# A helical minibinder against a DUF5615 family PIN-like protein

A tryptophan on a strand was the most distinctive residue of this site on a DUF5615 family PIN-like protein from Bacteroidota. The site also took in a helical surface, a loop and another strand, and the 68-residue binder faced it with two helices. All structures here were modeled, so every effect on binding is a prediction and not a measurement.

Target sequence: MKLLFDQNISFRVISKLDTIFHGSGQVKDLGLQNYSDINIWKYAKENNFSIVTFDSDFFDLANLYGHPPKIIWLRTGNRTTQELAELLISKSEVIIDFISNPTNNELACIEIDI

Starting binder sequence: MTREEAYRLAFRAAEGQREIIKALVAMAEENAGDRRLVRDLRREIKRERREARRLYREVYRAKERLNQ

Folding the sequences together gives this model.
């Protein structure tokens, strides 16, 4: 499963996650920096990404339009690249279960909080 | 109340809020030429989105308790 990271999340986080979330990308590196949030959401849907973001905007889109894509909403505050990578690795089983387990099909968004 | 019942109640409340937001968004789209109405509807949508986020936090808390 692939994660699409909001441009506010360092690409260096993505490289630390490659063995778990192979094929993941970041908005800027995929050339999506000029896309509106709805068009990023559509891109994620069409290309089988789940979205990782600090912002409520993708929650609002998922609430309106459903899933796919699933939304991983980080409620963590400011974190270093290393701290964020470690958090996502430590939560990787929860994230994978949320995305892949049919018992979660009625939920479009999960909040990751410290 | 059982943990499953608490989860279902929280989810039903959050889904009700989602339906309100969907209706407001549709109304804004149907009336796109009425700038004052659209402004008022967007302000209301913003308030309803804040409440939806709060309600869905309760859903996640209830689901965590269900899975314990």
């Amino acid at each position: 499963m692939k994660l699409l990271f909001d441009q506010n999340i360092s690409f260096r986080v993505i490289s630390k996650l490659d063995t778990i979330f192979h094929g993941s990308g970041q908005v800027k590196d995929l050339g999506l920096q000029n896309y509106s949030d709805i068009n990023i959401w559509k891109y994620a849907k069409e290309n089988n990404f789940s979205i990782v973001t600090f912002d409520s905007d993708f929650f609002d889109l998922a609430n309106l339009y459903g899933h796919p894509p699933k939304i991983i909403w980080l409620r963590t505050g400011n974190r270093t690249t290393q701290e964020l990578a470690e958090l996502l690795i430590s939560k990787s089983e929860v994230i994978i279960d949320f995305i892949s387990n049919p018992t979660n099909n009625e939920l479009a968004c999960i909040e990751i909080d410290i | 109340m059982t943990r499953e019942e608490a989860y279902r109640l929280a989810f039903r409340a959050a889904e009700g809020q989602r339906e309100i937001i969907k209706a407001l968004v549709a109304m804004a789209e149907e009336n796109a030429g009425d700038r004052r109405l659209v402004r008022d509807l967007r302000r209301e949508i913003k308030r309803e989105r804040r409440e939806a986020r709060r309600l869905y936090r309760e859903v996640y808390r209830a689901k965590e308790r269900l899975n314990q």

Each step was made on, and compared with, the parent sequence, meaning the best design up to that point.

## The target's Glu106 loop and its surroundings

Step 1 combined p.Arg8Leu and p.Arg53Lys, and predicted affinity decreased sharply. In the parent sequence, Arg8 on the binder's first helix formed a salt bridge with target Glu106. Arg53, on the second helix, paired with target Asp60 and lay against Ser56, Phe59 and Trp73. The variant could not be placed reliably on the target. Leucine cannot form a salt bridge and lysine has a shorter reach than arginine, but the blame could not be assigned to either change.

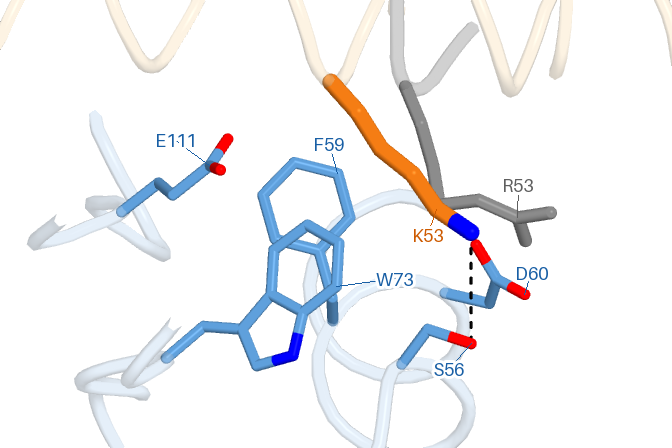
The p.Arg53Lys change near target Ser56, Phe59, Asp60, Trp73 and Glu111, with the old side chain gray, the new one orange and target residues blue. Here and below, any dashes link polar atoms that lie close in one sampled model; the description keeps to bonds found in a majority of the models.

In step 2, p.Phe11Lys sent computed binding far down. The binder's phenylalanine had rested on target Glu106 and Leu107, while the lysine variant had no dependable bound model. A possible pairing with the glutamate apparently could not replace nonpolar cover for this loop.

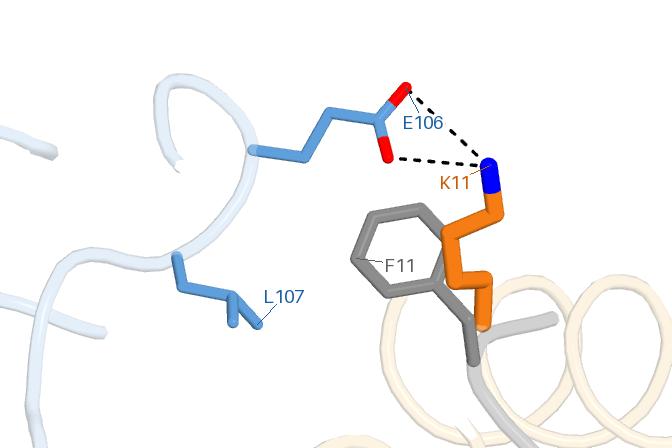
The p.Phe11Lys change beside target Glu106 and Leu107.

Step 3 paired p.Phe11Lys with p.Tyr60Ala and was computed to be strongly unfavorable. Binder Tyr60 had lain across target Leu107, Cys109 and Ile110, with a hydrogen bond to the Cys109 backbone. The variant's placement was uncertain, and because Lys11 alone had already had that effect, little could be learned about Ala60.

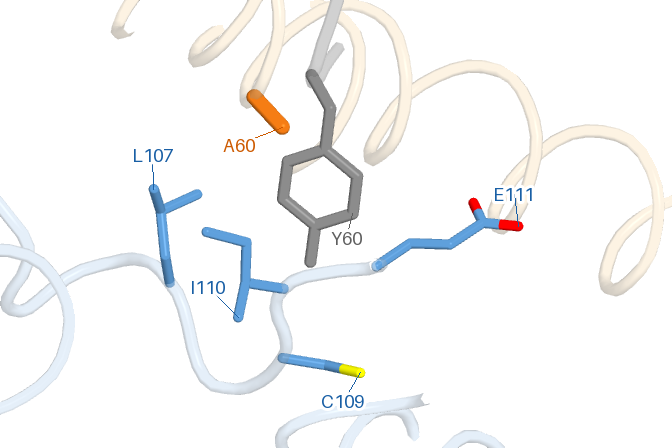
The p.Tyr60Ala change with target Leu107, Cys109, Ile110 and Glu111.

With p.Tyr7Phe in step 4, predicted affinity decreased greatly. Binder Tyr7 had both touched and hydrogen-bonded to target Glu106, and no convincing complex emerged with phenylalanine. Since the change removed only the hydroxyl, that hydrogen bond was probably important.

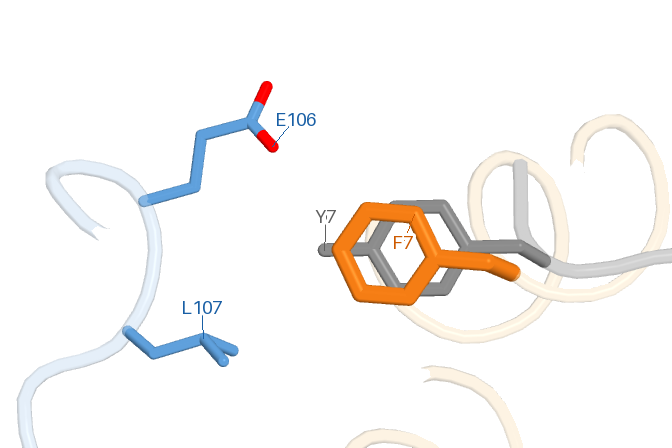
The p.Tyr7Phe change next to target Glu106 and Leu107.

## The target's helical surface and neighboring loop

Step 5 introduced p.Arg18Gln, and computed binding went down steeply. From the binder's first helix, Arg18 had extended along target Asn63 and hydrogen-bonded to its backbone. Glutamine, shorter and uncharged, may have been unable to cover the same surface, although the model was too uncertain to show this.

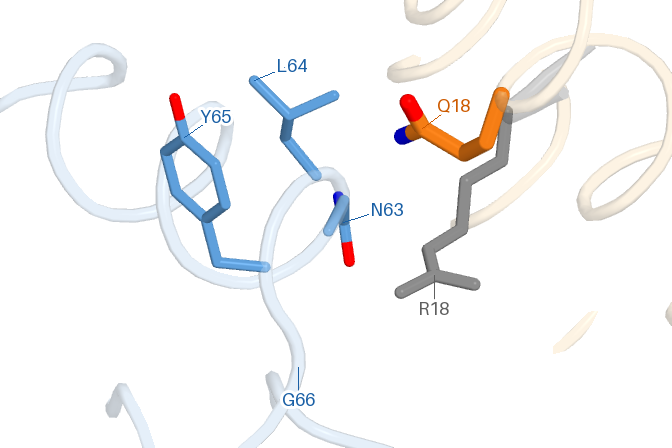
The p.Arg18Gln change near target Asn63, Leu64, Tyr65 and Gly66.

The changes of step 6, p.Tyr7Trp and p.Tyr56Phe, were together computed to be highly unfavorable. Binder Tyr7 had bonded to target Glu106, and binder Tyr56 had leaned on target Phe59. No trustworthy arrangement was found for the variant. Losing the Tyr7 hydroxyl again could have been enough, so the effect of Phe56 remained unknown.

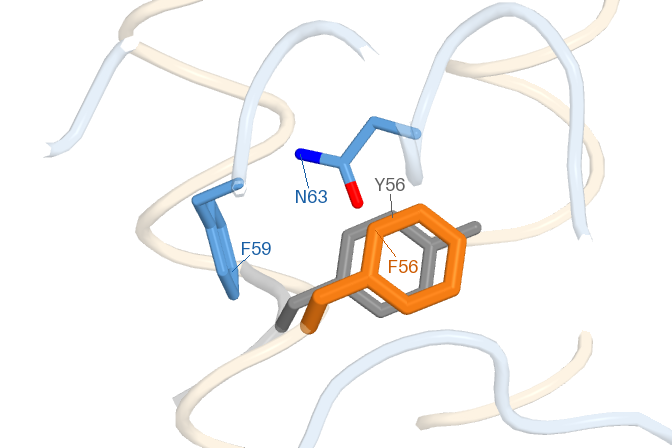
The p.Tyr56Phe change with target Phe59 and Asn63.

Predicted affinity decreased heavily in step 7, with p.Phe11Glu. The ring that had covered target Glu106 and Leu107 gave way to a carboxylate, and the binder lost any well-defined placement. Repulsion from Glu106 may have contributed, but the similar result with lysine pointed to lost hydrophobic contact as the shared cause.

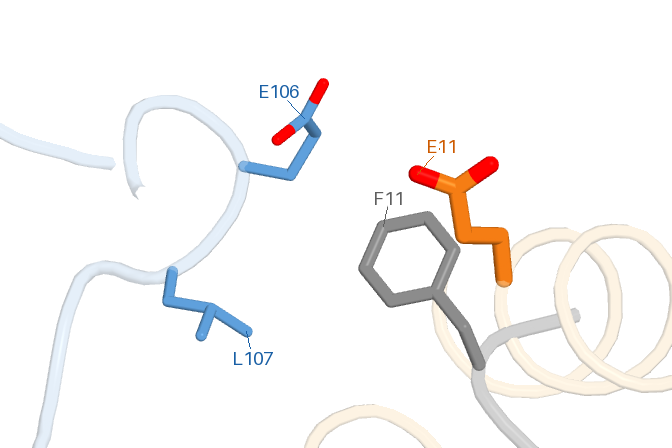
The p.Phe11Glu change facing target Glu106 and Leu107.

## The target's Cys109–Glu111 strand

In step 8, p.Tyr60Gln made computed binding go up. Binder Tyr60 had contacted target Leu107, Cys109 and Ile110, whereas glutamine lay against Ile110 and Glu111, and its backbone hydrogen bond was to Glu111 instead of Cys109. Binder Tyr56 now reached Leu107 and bonded to the backbones of Ala108 and Cys109. The slimmer amide seemed to suit the strand's backbone groups while making room for Tyr56. That apparently outweighed the loss of binder Tyr7's packing on Glu106 and binder Arg18's hydrogen bond to Asn63. Gln60 joined the parent sequence.

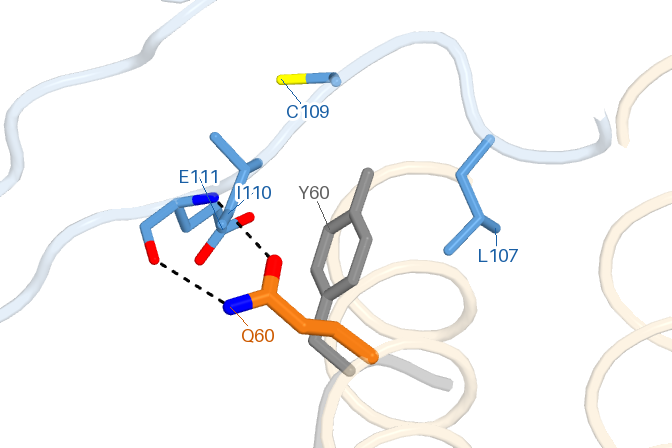
The p.Tyr60Gln change along target Leu107, Cys109, Ile110 and Glu111.

## Around target Asp60, Asn63 and Leu64

Step 9 brought p.Lys46Arg and p.Arg49Ala, and predicted affinity decreased substantially. Binder position 46 made no lasting contact as either residue. Arg49 had lain against target Asp60, which alanine scarcely reached. Removing a long, positive side chain beside that acid was the likelier cause, though it was not tested separately.

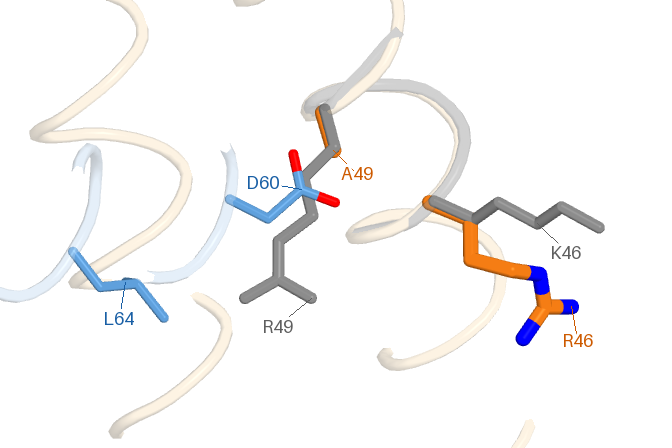
The p.Arg49Ala and p.Lys46Arg changes, with target Asp60 and Leu64.

Step 10, comprising p.Ala14Tyr and p.Lys22Ile, was computed to be favorable. Binder Ala14 had made no sustained contact, but tyrosine reached target Asn63, lying against it and forming a hydrogen bond. Ile22 met target Leu64 as lysine had, plausibly as a better nonpolar match. The binder's Tyr7 packing and Arg18 hydrogen bond returned, while Tyr56 lost its bond to target Ala108. Both changes entered the parent sequence, with their separate contributions unresolved.

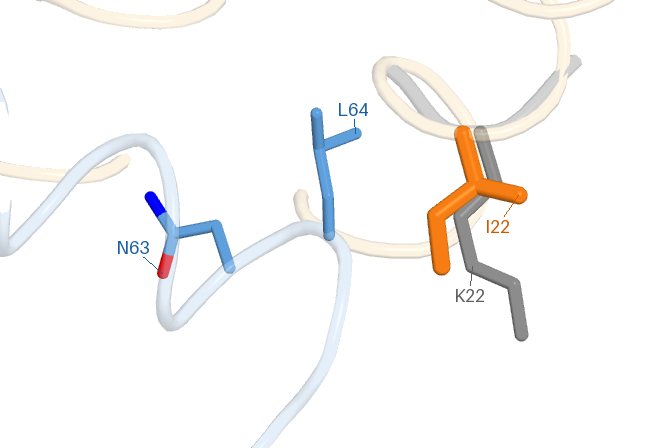
The p.Lys22Ile change beside target Asn63 and Leu64.

Computed binding went down markedly with p.Arg18His in step 11. Histidine kept the hydrogen bond to the target Asn63 backbone but no longer packed against that residue. Binder Ile22 and Val25 also lost target Leu64, and Tyr7 lost its packing on Glu106. Taken with the glutamine result, this suggested that arginine's length or charge helped seat the first helix, and that the hydrogen bond alone was insufficient.

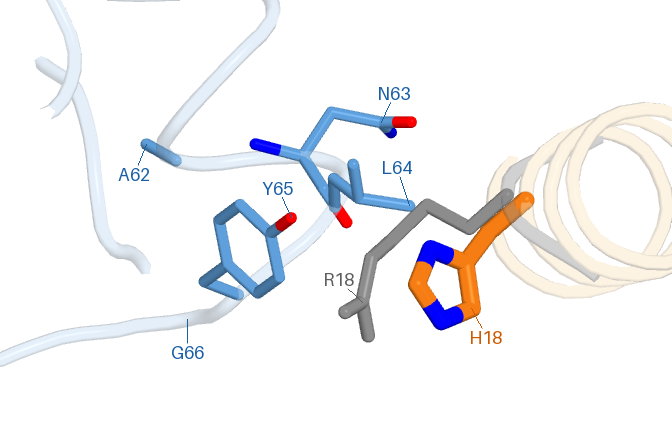
The p.Arg18His change near target Ala62, Asn63, Leu64, Tyr65 and Gly66.

## Target Leu107 and Trp73

Step 12 tested p.Phe11Leu, which left predicted affinity essentially unchanged. Leucine still touched target Glu106 but not Leu107, and binder Tyr7 and Tyr14 lost their packing on Glu106 and Asn63, respectively. The thinner contacts did not explain the neutral result, but a nonpolar side chain seemed acceptable where charged ones had not been in the starting design. The parent sequence kept Phe11.

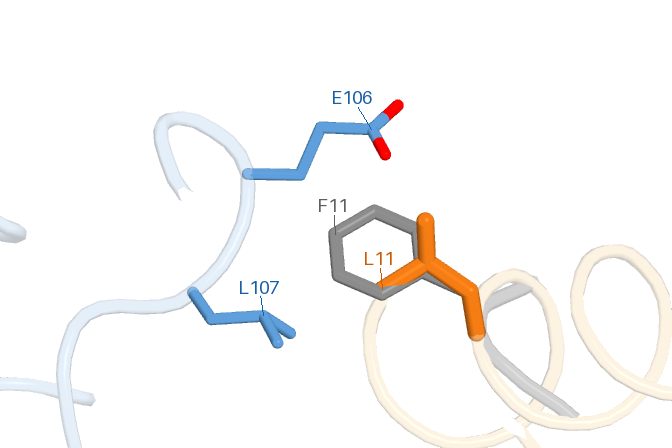
The p.Phe11Leu change against target Glu106 and Leu107.

After p.Arg53Ala in step 13, predicted affinity increased. Binder Arg53 had formed a salt bridge with target Asp60, hydrogen-bonded to Ser56 and touched Phe59 and Trp73. Alanine retained only the Trp73 contact, so the contacts offered no direct explanation. Perhaps confining a flexible, charged side chain beside aromatic rings had cost more than its bonds repaid. Ala53 was carried into the parent sequence.

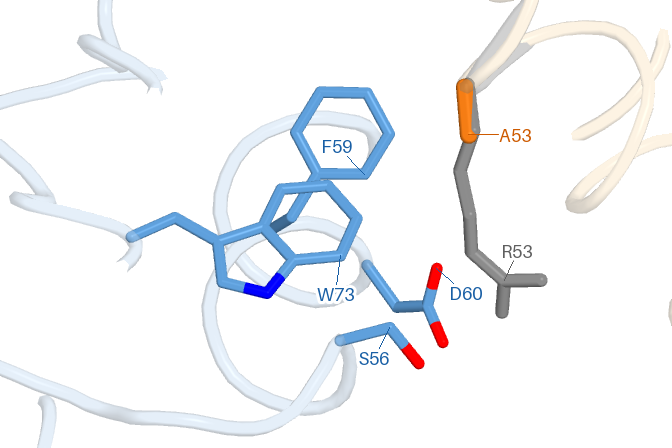
The p.Arg53Ala change among target Ser56, Phe59, Asp60 and Trp73.

## The binder's first helix along target Asn63 and Leu64

The p.Tyr14Asp change of step 14 was computed to be very unfavorable. Binder Tyr14 had packed against and bonded to target Asn63, whereas the aspartate variant had no credible bound structure. Alanine had been tolerated here earlier, so a poorly accommodated negative charge probably added to the loss of the ring.

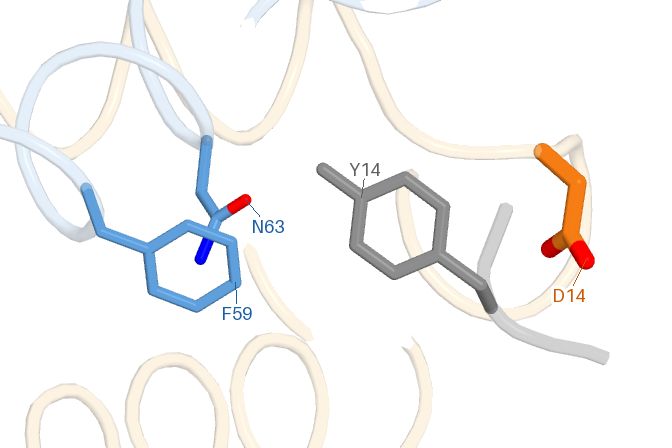
The p.Tyr14Asp change near target Phe59 and Asn63, with the variant overlaid on the earlier design's pose.

In step 15, p.Val25Arg drove computed binding far down. Binder Val25 had sat against target Leu64, but the binder now shifted, and arginine formed a salt bridge with target Glu106. Binder Arg57 gained another with target Asp113, while Ile22 left Leu64 and Tyr7 lost its packing on Glu106. The new charge pairs apparently did not compensate for disrupting the nonpolar patch.

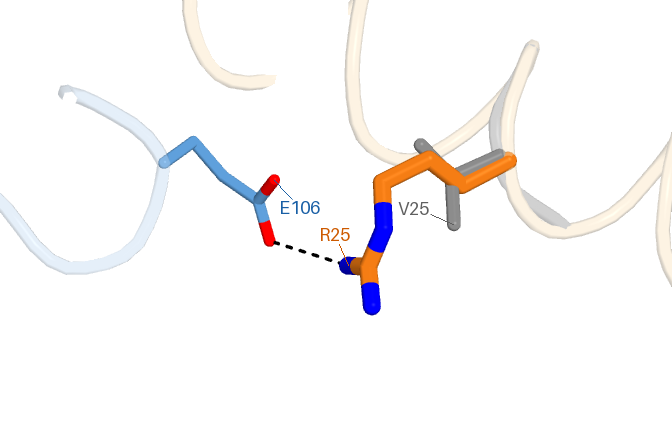
The p.Val25Arg change with target Glu106, showing the old binder superimposed on the new pose.

Step 16 combined p.Tyr14Phe and p.Lys63Ile, and predicted affinity decreased by a wide margin. Binder Tyr14 had hydrogen-bonded to target Asn63, while binder Lys63 had bonded to the target Thr103 backbone and touched Leu107. Neither new side chain could donate a hydrogen bond, and the complex could not be modeled with confidence. Either loss might have been responsible.

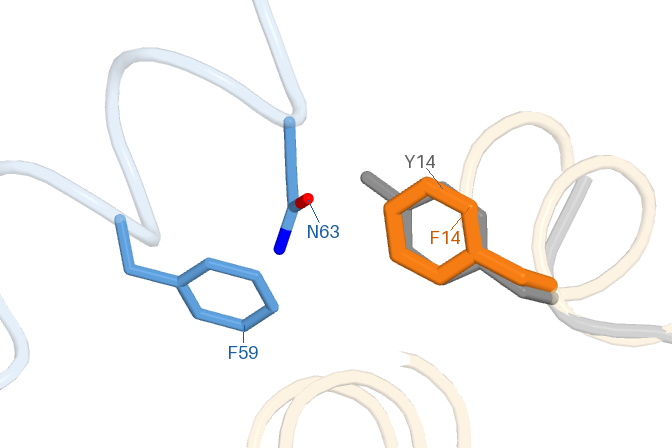
The p.Tyr14Phe change near target Phe59 and Asn63, with the variant placed on the earlier design's pose.

## What the target wanted from a binder

The best design came from step 13 and carried p.Ala14Tyr, p.Lys22Ile, p.Arg53Ala and p.Tyr60Gln. Its interface was modeled confidently, and its predicted affinity was far higher than that of the starting design.

Final binder sequence: MTREEAYRLAFRAYEGQREIIIALVAMAEENAGDRRLVRDLRREIKRERREAARLYREVQRAKERLNQ

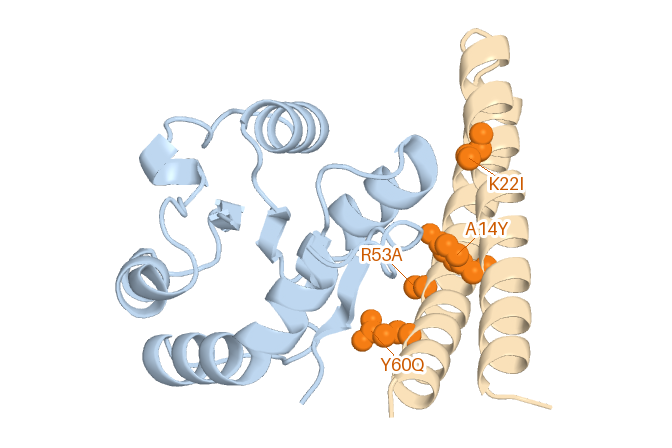
The whole final complex, with the target pale blue, the binder pale orange and side chains that differ from the start as orange spheres.

On the binder's first helix, the predictions favored Tyr7 with its hydroxyl and a nonpolar residue at position 11, both facing the target's Glu106 loop. Arg8 supplied a salt bridge there, though it was never changed alone. Target Asn63 was best served by binder Tyr14 and the long Arg18, and target Leu64 by nonpolar Ile22 and Val25.

On the second helix, the predictions favored a small residue at position 53 against target Trp73, and Gln60 with Tyr56 bonding to the target's strand backbone. Binder Arg49 beside target Asp60 and binder Lys63 at target Thr103 appeared worth keeping, on the weaker evidence of paired changes.

They disfavored charge at binder position 11, aspartate at 14, arginine at 25, shorter replacements for Arg18 and removal of the Tyr7 hydroxyl. Salt bridges alone were a poor guide: computed binding went up when Arg53's was removed and down when Arg25 brought new ones.